Mutational analysis of a nanobody modelled against a DUF6922 domain-containing protein

The target was a DUF6922 domain-containing protein from a Deltaproteobacteria bacterium.

Target sequence: MIKPETIPDHILRCFWSYDLTKLDLDRHKNFIITQVLNYGDWQGVKWLYENYSEDDLKQVIKEPRRGLWFKRALNFWLTVLEIDLPPKEFDRATFR

Starting nanobody, numbered sequentially along the chain: DVQLVESGGGLVQPGGSLRLSCAYSGSISRHAIIDWYRQAPGKERELVAGILSGARAGADSTNYADSVKGRFTISRDSAKNTVYLQMNSLKPEDTAVYYCNATRWKTDSKRKYWGQGTQVTVSS

Folding the sequences together gives this model.
């Protein structure tokens, strides 16, 4: 299990306002994946690959949380992961 | 098993061009992130460029170090299981051993995969 103290700085920036001492890589999986796929840089995405499985990401992307996604980010990751999302669910999940 | 083989290095004059190839095993196809790194003598290995392939043509995402942006272009030929690094306007500072590396989704195998490297020398 990866402990919070091993999270790289470039990942920590995706969670600026969150109390990072309470972040658990397993328990907060959905939140961590969502934030990194939306706000992370190249190194952040690589970290995500090294810490989560493709199925983990697919589970998050198949039921994206309402209002948390940039349209470009969600569209890109749906394409990469080969997931079809109904237009209504896409619109519901995105802001801007 | 994952294998990566770099090729295309050589000696070139400043301002010249080279095209590096990274041939990889099919088991790390479109799901992996393929990066080029370089290491000059006495320096740490640094990221040069990377590509994350989408399922469809034109869906690739790329990344470049600031020092090579505008001069280097990374591309992929999925049919040949090969990633290319086109290096233009080469400078002496680009002299290094160039490595390709694959990062794939977490599995029981936790290792990143590295090639053996190809030497690029930019010198008058």
């Amino acid at each position: 299990m990866i402990k919070p103290e091993t999270i790289p700085d470039h990942i920590l920036r995706c969670f600026w306002s969150y109390d990072l001492t309470k972040l658990d890589l397993d328990r907060h999986k959905n939140f961590i994946i969502t934030q990194v796929l939306n706000y992370g840089d190249w190194q952040g995405v690589k970290w995500l690959y090294e810490n989560y499985s493709e199925d983990d990401l697919k589970q998050v992307i198949k039921e994206p949380r309402r209002g948390l996604w940039f349209k470009r980010a969600l569209n890109f990751w749906l394409t990469v992961l080969e997931i079809d999302l109904p237009p209504k669910e896409f619109d519901r999940a995105t802001f801007r | 098993d994952v294998q990566l083989v770099e090729s295309g290095g050589g000696l070139v004059q400043p301002g010249g061009s080279l095209r590096l190839s990274c041939a990889y095993s099919g088991s790390i196809s479109r799901h992996a992130i393929i990066d080029w790194y370089r290491q000059a003598p006495g320096k740490e290995r640094e990221l040069v460029a990377g590509i994350l392939s989408g399922a469809r043509a034109g869906a690739d995402s790329t990344n470049y170090a600031d020092s090579v942006k505008g001069r280097f272009t990374i591309s992929r030929d999925s049919a040949k299981n090969t990633v290319y690094l086109q290096m233009n306007s080469l400078k002496p500072e680009d002299t290094a051993v160039y490595y390709c590396n694959a990062t794939r989704w977490k599995t029981d195998s936790k290792r990143k995969y590295w090639g053996q490297g190809t030497q690029v020398t930019v010198s008058s």

All structures and binding outcomes described here were computational predictions, and none was measured experimentally.

The first mutant changed aspartate 35 to tyrosine in CDR1 of the starting nanobody, the initial template. The aspartate hydrogen-bonded to target Trp42 and lay against Lys46, forming a salt bridge. Predicted affinity decreased sharply, and no reliable complex was obtained. Tyrosine removed the charge that complemented the lysine and was probably too large for the space.

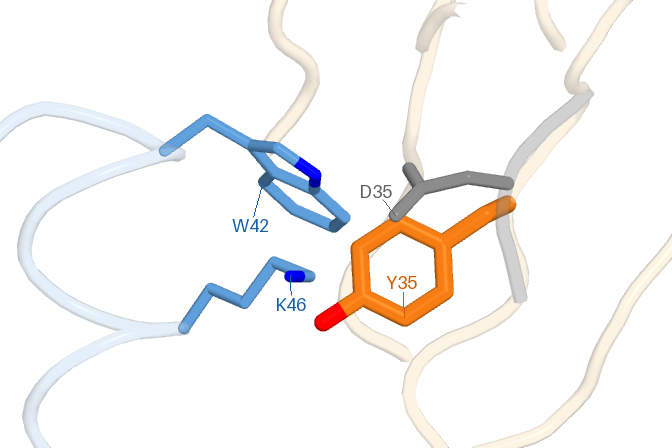
Aspartate 35 to tyrosine beside target Trp42 and Lys46, with the old side chain in gray, the new one in orange and target residues in blue. In every panel, a dashed line is a polar contact in that particular model; a bond that most other predictions lack is treated as absent in the text.

In CDR2, leucine 52, which rested against target Trp42, Phe76 and Trp77, was mutated to phenylalanine. The modelled interface improved, and this mutant became the template. The ring kept those partners and also reached Val45. The nanobody shifted, bringing its Ser61 against target Asp41 and the Trp42 backbone while its His31 lost a backbone hydrogen bond to target Tyr49. A larger, flat side chain seemed to fill this aromatic patch more completely.

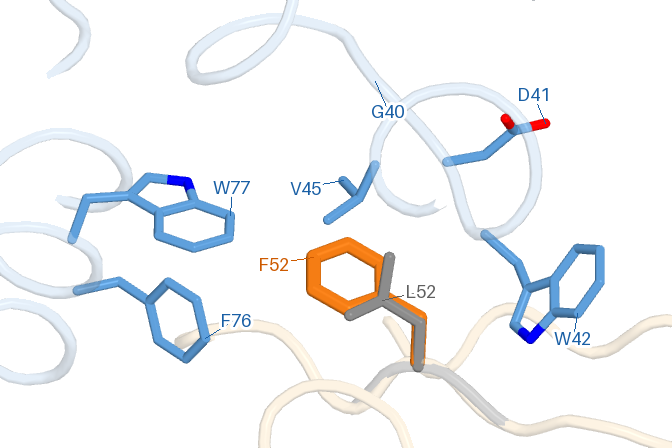
Leucine 52 to phenylalanine among target Trp42, Val45, Phe76 and Trp77, with the old binder superposed on the new pose.

Alanine 55, a CDR2 residue now touching target Phe76, was changed to leucine. The predicted effect was strongly negative. Leucine met target Ala73 and Trp77 and made a backbone hydrogen bond to Arg72, but no longer lay on Phe76. The extra bulk may have displaced the loop from a better position.

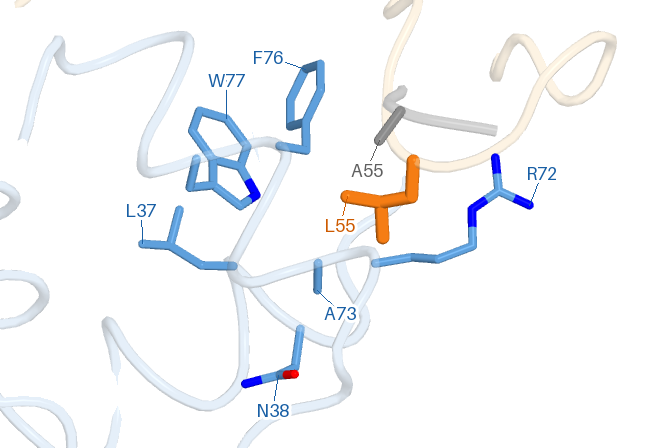
Alanine 55 to leucine near target Arg72, Ala73, Phe76 and Trp77.

A double mutant combined phenylalanine 52 to leucine with lysine 106 to threonine in CDR3. The phenylalanine occupied the aromatic patch, while the lysine lay along target Glu50 and Asn51 and shared a main-chain hydrogen bond with Tyr49. The mutant ranked worse than the template. In a shifted pose, leucine lost target Trp42 and Val45 and threonine only grazed Tyr49, although nanobody His31 gained hydrogen bonds. Since leucine had already ranked below phenylalanine, the cost of threonine itself remained unknown.

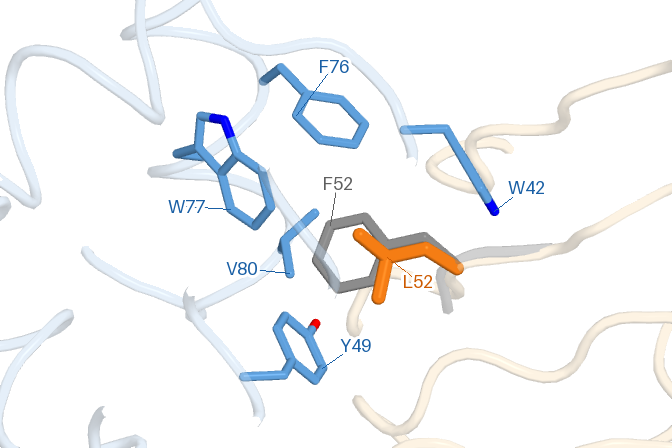
Phenylalanine 52 to leucine near target Trp42, Phe76 and Trp77, with the old binder superposed on the new pose.

Glycine 50 of CDR2, in marginal contact with target Trp42, was mutated to tyrosine. Predicted binding was greatly reduced, and the nanobody could not be placed with confidence. There was probably no room for a ring so close to the tryptophan.

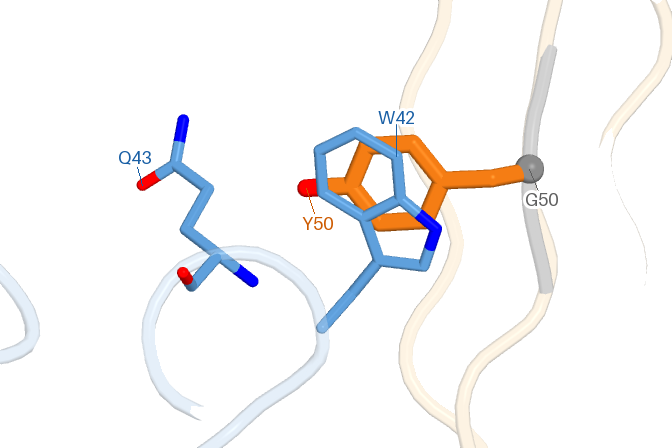
Glycine 50 to tyrosine near target Trp42 and Gln43, with the mutant superposed on the template pose.

The same site beside target Trp42 was also changed from glycine 50 to leucine. The modelled interface deteriorated severely, again leaving no dependable pose. The similar results for aromatic and aliphatic side chains suggested that the absence of a side chain was what let the tryptophan sit against the nanobody.

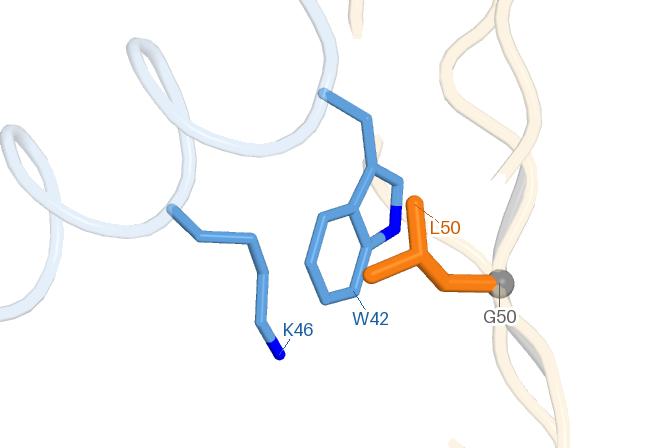
Glycine 50 to leucine near target Trp42 and Lys46, with the mutant superposed on the template pose.

In CDR3, threonine 103 was mutated to asparagine. The threonine contacted target Lys46 and Tyr49 and hydrogen-bonded to the lysine. Predicted affinity decreased. Asparagine kept both neighbors but not the hydrogen bond, and its polar amide may have fitted them less well than the compact, branched threonine.

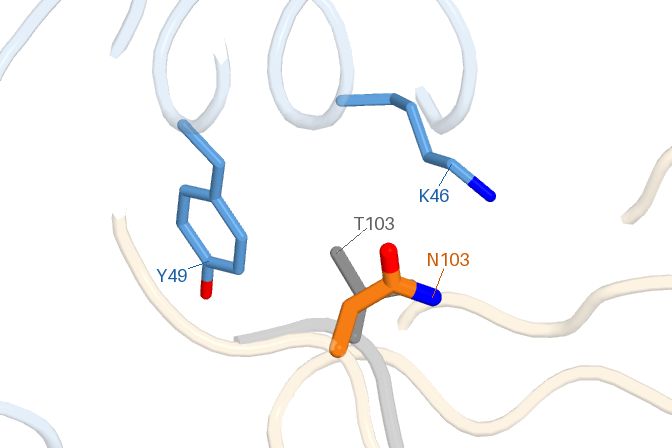
Threonine 103 to asparagine against target Lys46 and Tyr49.

Serine 29 of CDR1, which brushed target Thr79 and Val80, was changed to phenylalanine. This mutant ranked worse. The ring made only faint contact with Val80, so it apparently added exposed hydrophobic surface without finding a pocket.

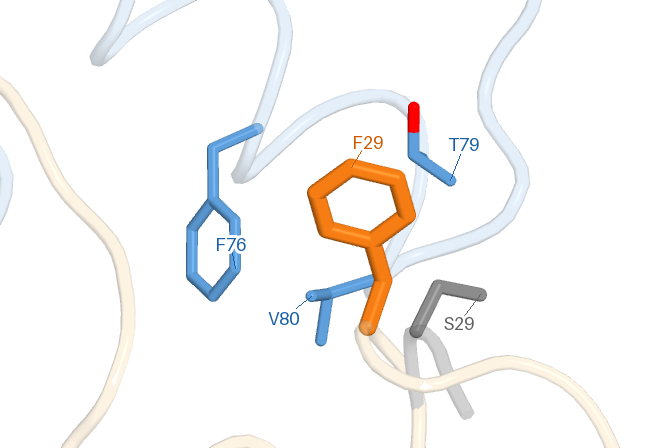
Serine 29 to phenylalanine near target Phe76, Thr79 and Val80.

Isoleucine 33 to methionine in CDR1 was paired with serine 53 to glutamine in CDR2. The isoleucine sat against target Val45 and Lys46, and the serine scarcely reached Phe76. The predicted effect was negative. Methionine extended its contacts to target Trp42 and Tyr49, while glutamine stayed peripheral. These contacts did not explain the decline, and neither mutation was tested alone.

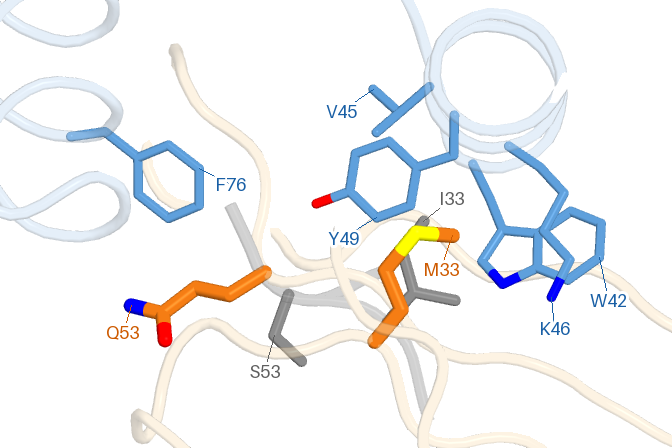
Isoleucine 33 to methionine and serine 53 to glutamine near target Trp42, Val45, Lys46, Tyr49 and Phe76.

Tryptophan 105 of CDR3, lodged among target Tyr49, Ser53, Glu54, Leu57 and Leu81, was mutated to arginine. Predicted affinity decreased steeply, and no credible binding mode emerged. Despite the nearby glutamate, a flexible, charged side chain was probably a poor substitute for a ring on this partly hydrophobic surface.

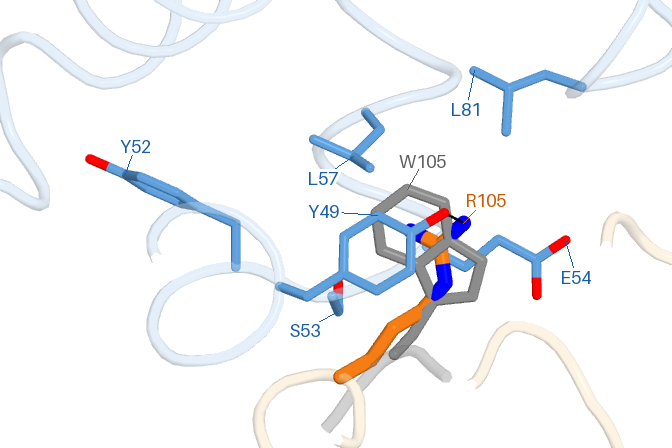
Tryptophan 105 to arginine near target Tyr49, Glu54, Leu57 and Leu81.

Another mutant carried tryptophan 105 to phenylalanine, at that same site, together with arginine 30 to lysine in CDR1, where the arginine formed a salt bridge with target Glu82. Predicted binding was improved, and both mutations entered the template. Phenylalanine retained all the tryptophan's partners except Leu81, while lysine made no persistent target contact. The smaller ring may have seated more easily, but the gain could not be assigned to either mutation.

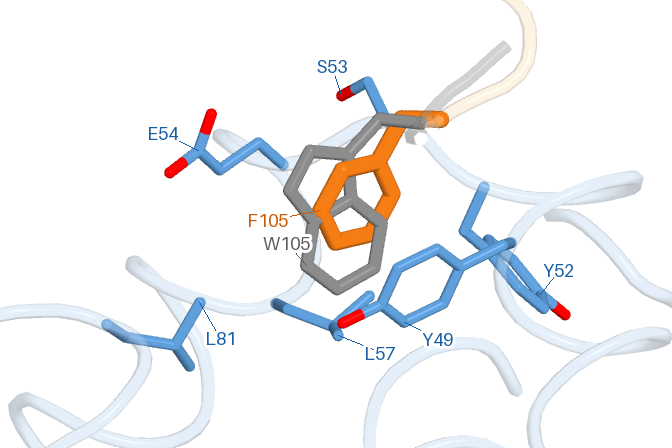
Tryptophan 105 to phenylalanine among target Tyr49, Ser53, Glu54 and Leu57.

Lysine 106 was next changed to leucine. In this template it lay along target Glu50, Asn51 and Tyr52, hydrogen-bonding to the backbones of Tyr49 and Asn51. The mutant ranked far worse and gave no trustworthy pose. This polar helix end probably suited a long, positively charged side chain better than a branched hydrocarbon.

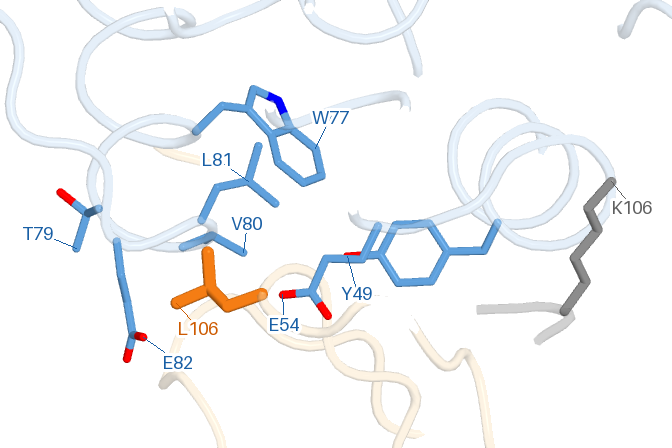
Lysine 106 to leucine, superposed on the template pose, with target Tyr49, Glu54, Val80 and Leu81 among the residues drawn.

Alanine 32 to asparagine in CDR1 was combined with serine 53 to phenylalanine in CDR2. The alanine touched target Val80, and the serine lay at the edge of Phe76. The predicted effect was strongly negative, with no well-defined complex. Both mutations enlarged small residues beside hydrophobic parts of the target, so either could have caused crowding.

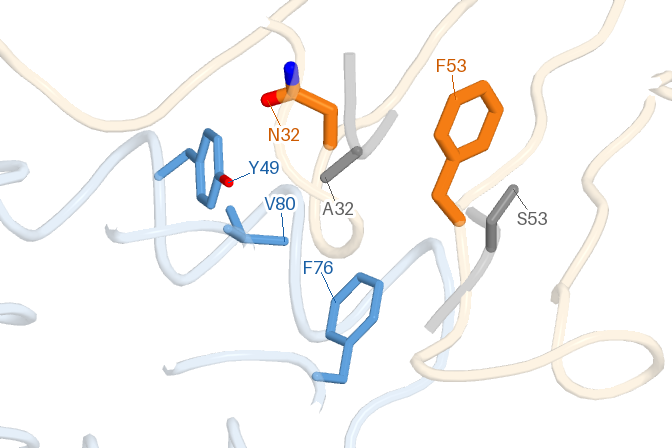
Alanine 32 to asparagine and serine 53 to phenylalanine near target Tyr49, Phe76 and Val80, with the mutant superposed on the template pose.

Phenylalanine 105, in contact with target Tyr49, Ser53, Glu54 and Leu57, was mutated to glycine. The modelled interface deteriorated drastically. Glycine only skimmed the site and lost Leu57 altogether. Nanobody Ser29 gained a hydrogen bond to target Glu54, and nanobody Lys112 a salt bridge to Glu50, but these apparently could not replace the ring's packing.

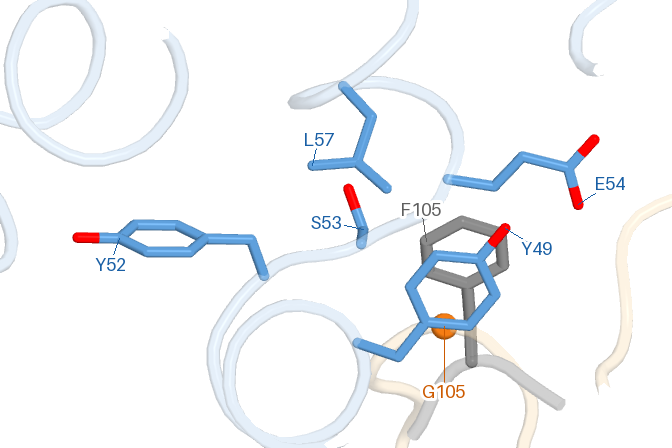
Phenylalanine 105 to glycine near target Tyr49, Ser53, Glu54 and Leu57.

Arginine 111 of CDR3, which formed a salt bridge with target Glu50, was changed to asparagine. Predicted binding was reduced. The shorter, neutral residue hardly reached Tyr49 or Glu50, and nanobody Lys112 paired with the glutamate instead. That substitute pairing seemed to compensate incompletely.

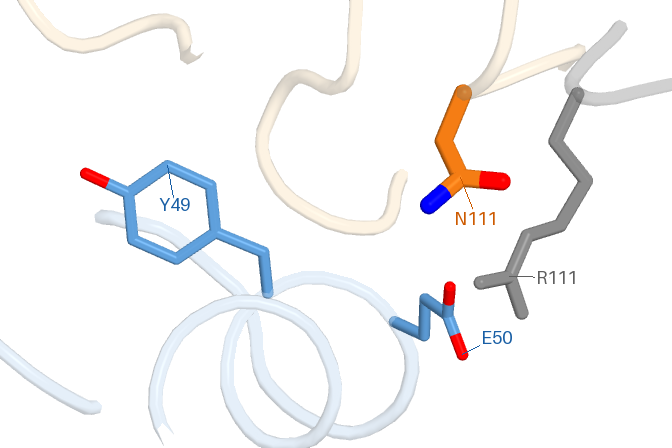
Arginine 111 to asparagine near target Tyr49 and Glu50, with the old binder superposed on the new pose.

Threonine 103, still hydrogen-bonded to target Lys46 and touching Tyr49, was mutated to valine. Predicted binding was essentially unchanged, and the template was retained. Valine kept both neighbors without the hydrogen bond, while nanobody Lys30 gained a salt bridge to target Glu54. Asparagine had also lost that bond yet ranked worse, which suggested that a small, branched shape mattered more than the hydroxyl.

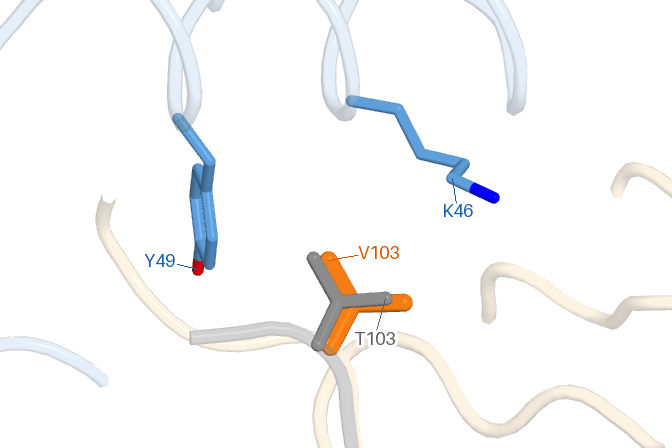
Threonine 103 to valine against target Lys46 and Tyr49.

Phenylalanine 105 was then changed to tyrosine, adding a hydroxyl to the ring that lay among target Tyr49, Ser53, Glu54 and Leu57. Predicted affinity decreased. Tyrosine hydrogen-bonded to Tyr49 but lost contact with Leu57. Both tryptophan and phenylalanine had reached that leucine, so the new bond may have come at the cost of more useful nonpolar packing.

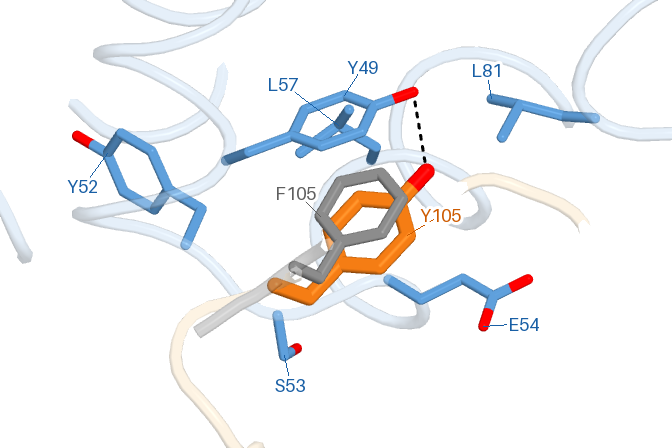
Phenylalanine 105 to tyrosine near target Tyr49, Ser53, Glu54 and Leu57.

Histidine 31 of CDR1, which by now had no persistent contact with the target, was mutated to isoleucine. The predicted effect was positive, and the mutant became the template. Isoleucine made no lasting contact either, but nanobody Lys30 now lay against target Glu82, and nanobody Ala32 against Phe76 and Trp77. The benefit was probably indirect, arising from a change in how the loop presented these neighbors.

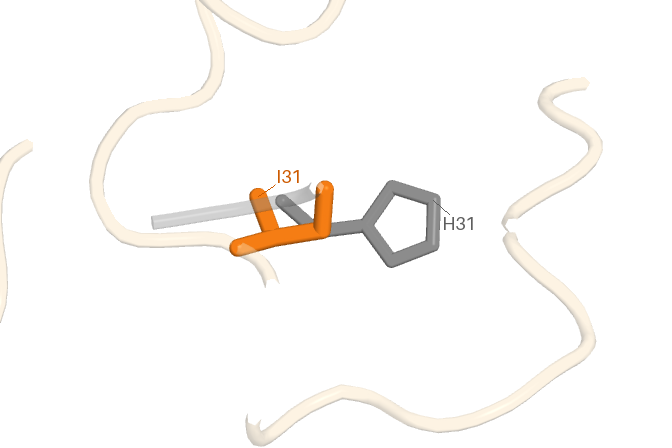
Histidine 31 to isoleucine, with no target residue near enough to be drawn.

Within CDR3, aspartate 108 to serine was combined with arginine 111 to asparagine. The aspartate had no stable target partner, whereas the arginine paired with target Glu50. Predicted binding was greatly reduced. Serine remained unengaged and the salt bridge disappeared. Some contacts formed elsewhere, but those just acquired by nanobody Lys30 and Ala32 were lost. The arginine mutation had been unfavorable alone in an earlier template, so it probably contributed, while the serine's share was unresolved.

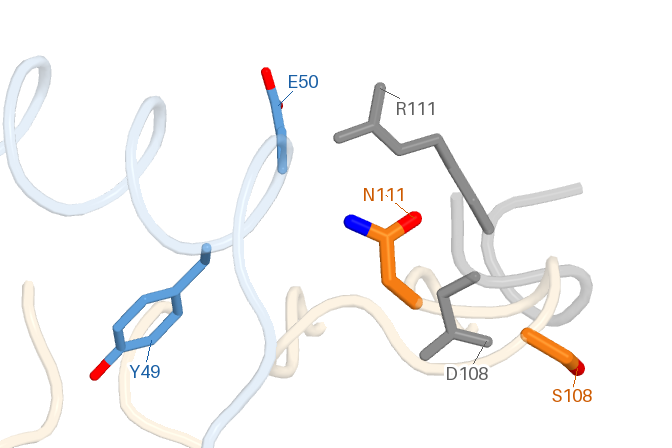
Arginine 111 to asparagine and aspartate 108 to serine, shown with target Tyr49 and Glu50 and with the old binder superposed on the new pose.

The best design overall carried arginine 30 to lysine, histidine 31 to isoleucine, leucine 52 to phenylalanine and tryptophan 105 to phenylalanine. It ranked far better than the starting nanobody, and its interface was predicted with confidence.

Final sequence: DVQLVESGGGLVQPGGSLRLSCAYSGSISKIAIIDWYRQAPGKERELVAGIFSGARAGADSTNYADSVKGRFTISRDSAKNTVYLQMNSLKPEDTAVYYCNATRFKTDSKRKYWGQGTQVTVSS

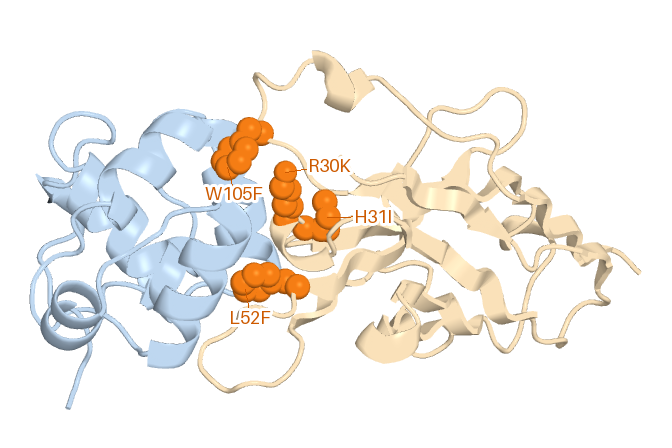
The final complex, with the target in pale blue, the nanobody in pale orange and side chains differing from the start as orange spheres.

Taken together, the predictions favored a binder that placed an aromatic ring on each of two target patches. Phenylalanine was preferred to leucine at nanobody position 52, against target Trp42, Val45, Phe76 and Trp77. Position 105 needed a ring reaching from target Tyr49 to Leu57: phenylalanine served best among the designs tried and tryptophan was workable, whereas tyrosine and especially arginine or glycine were disfavored. Between these patches, a small, branched threonine or valine suited position 103.

Around the rings, the predictions favored complementary charge, with nanobody Asp35 facing target Lys46, and nanobody Lys106 and Arg111 near target Glu50. They also favored isoleucine over histidine at position 31, apparently through its effect on CDR1. The changes to avoid were removal of those charges and added bulk at nanobody Gly50, Ala55 or Ser29, since extra contacts or hydrogen bonds did not by themselves improve predicted binding.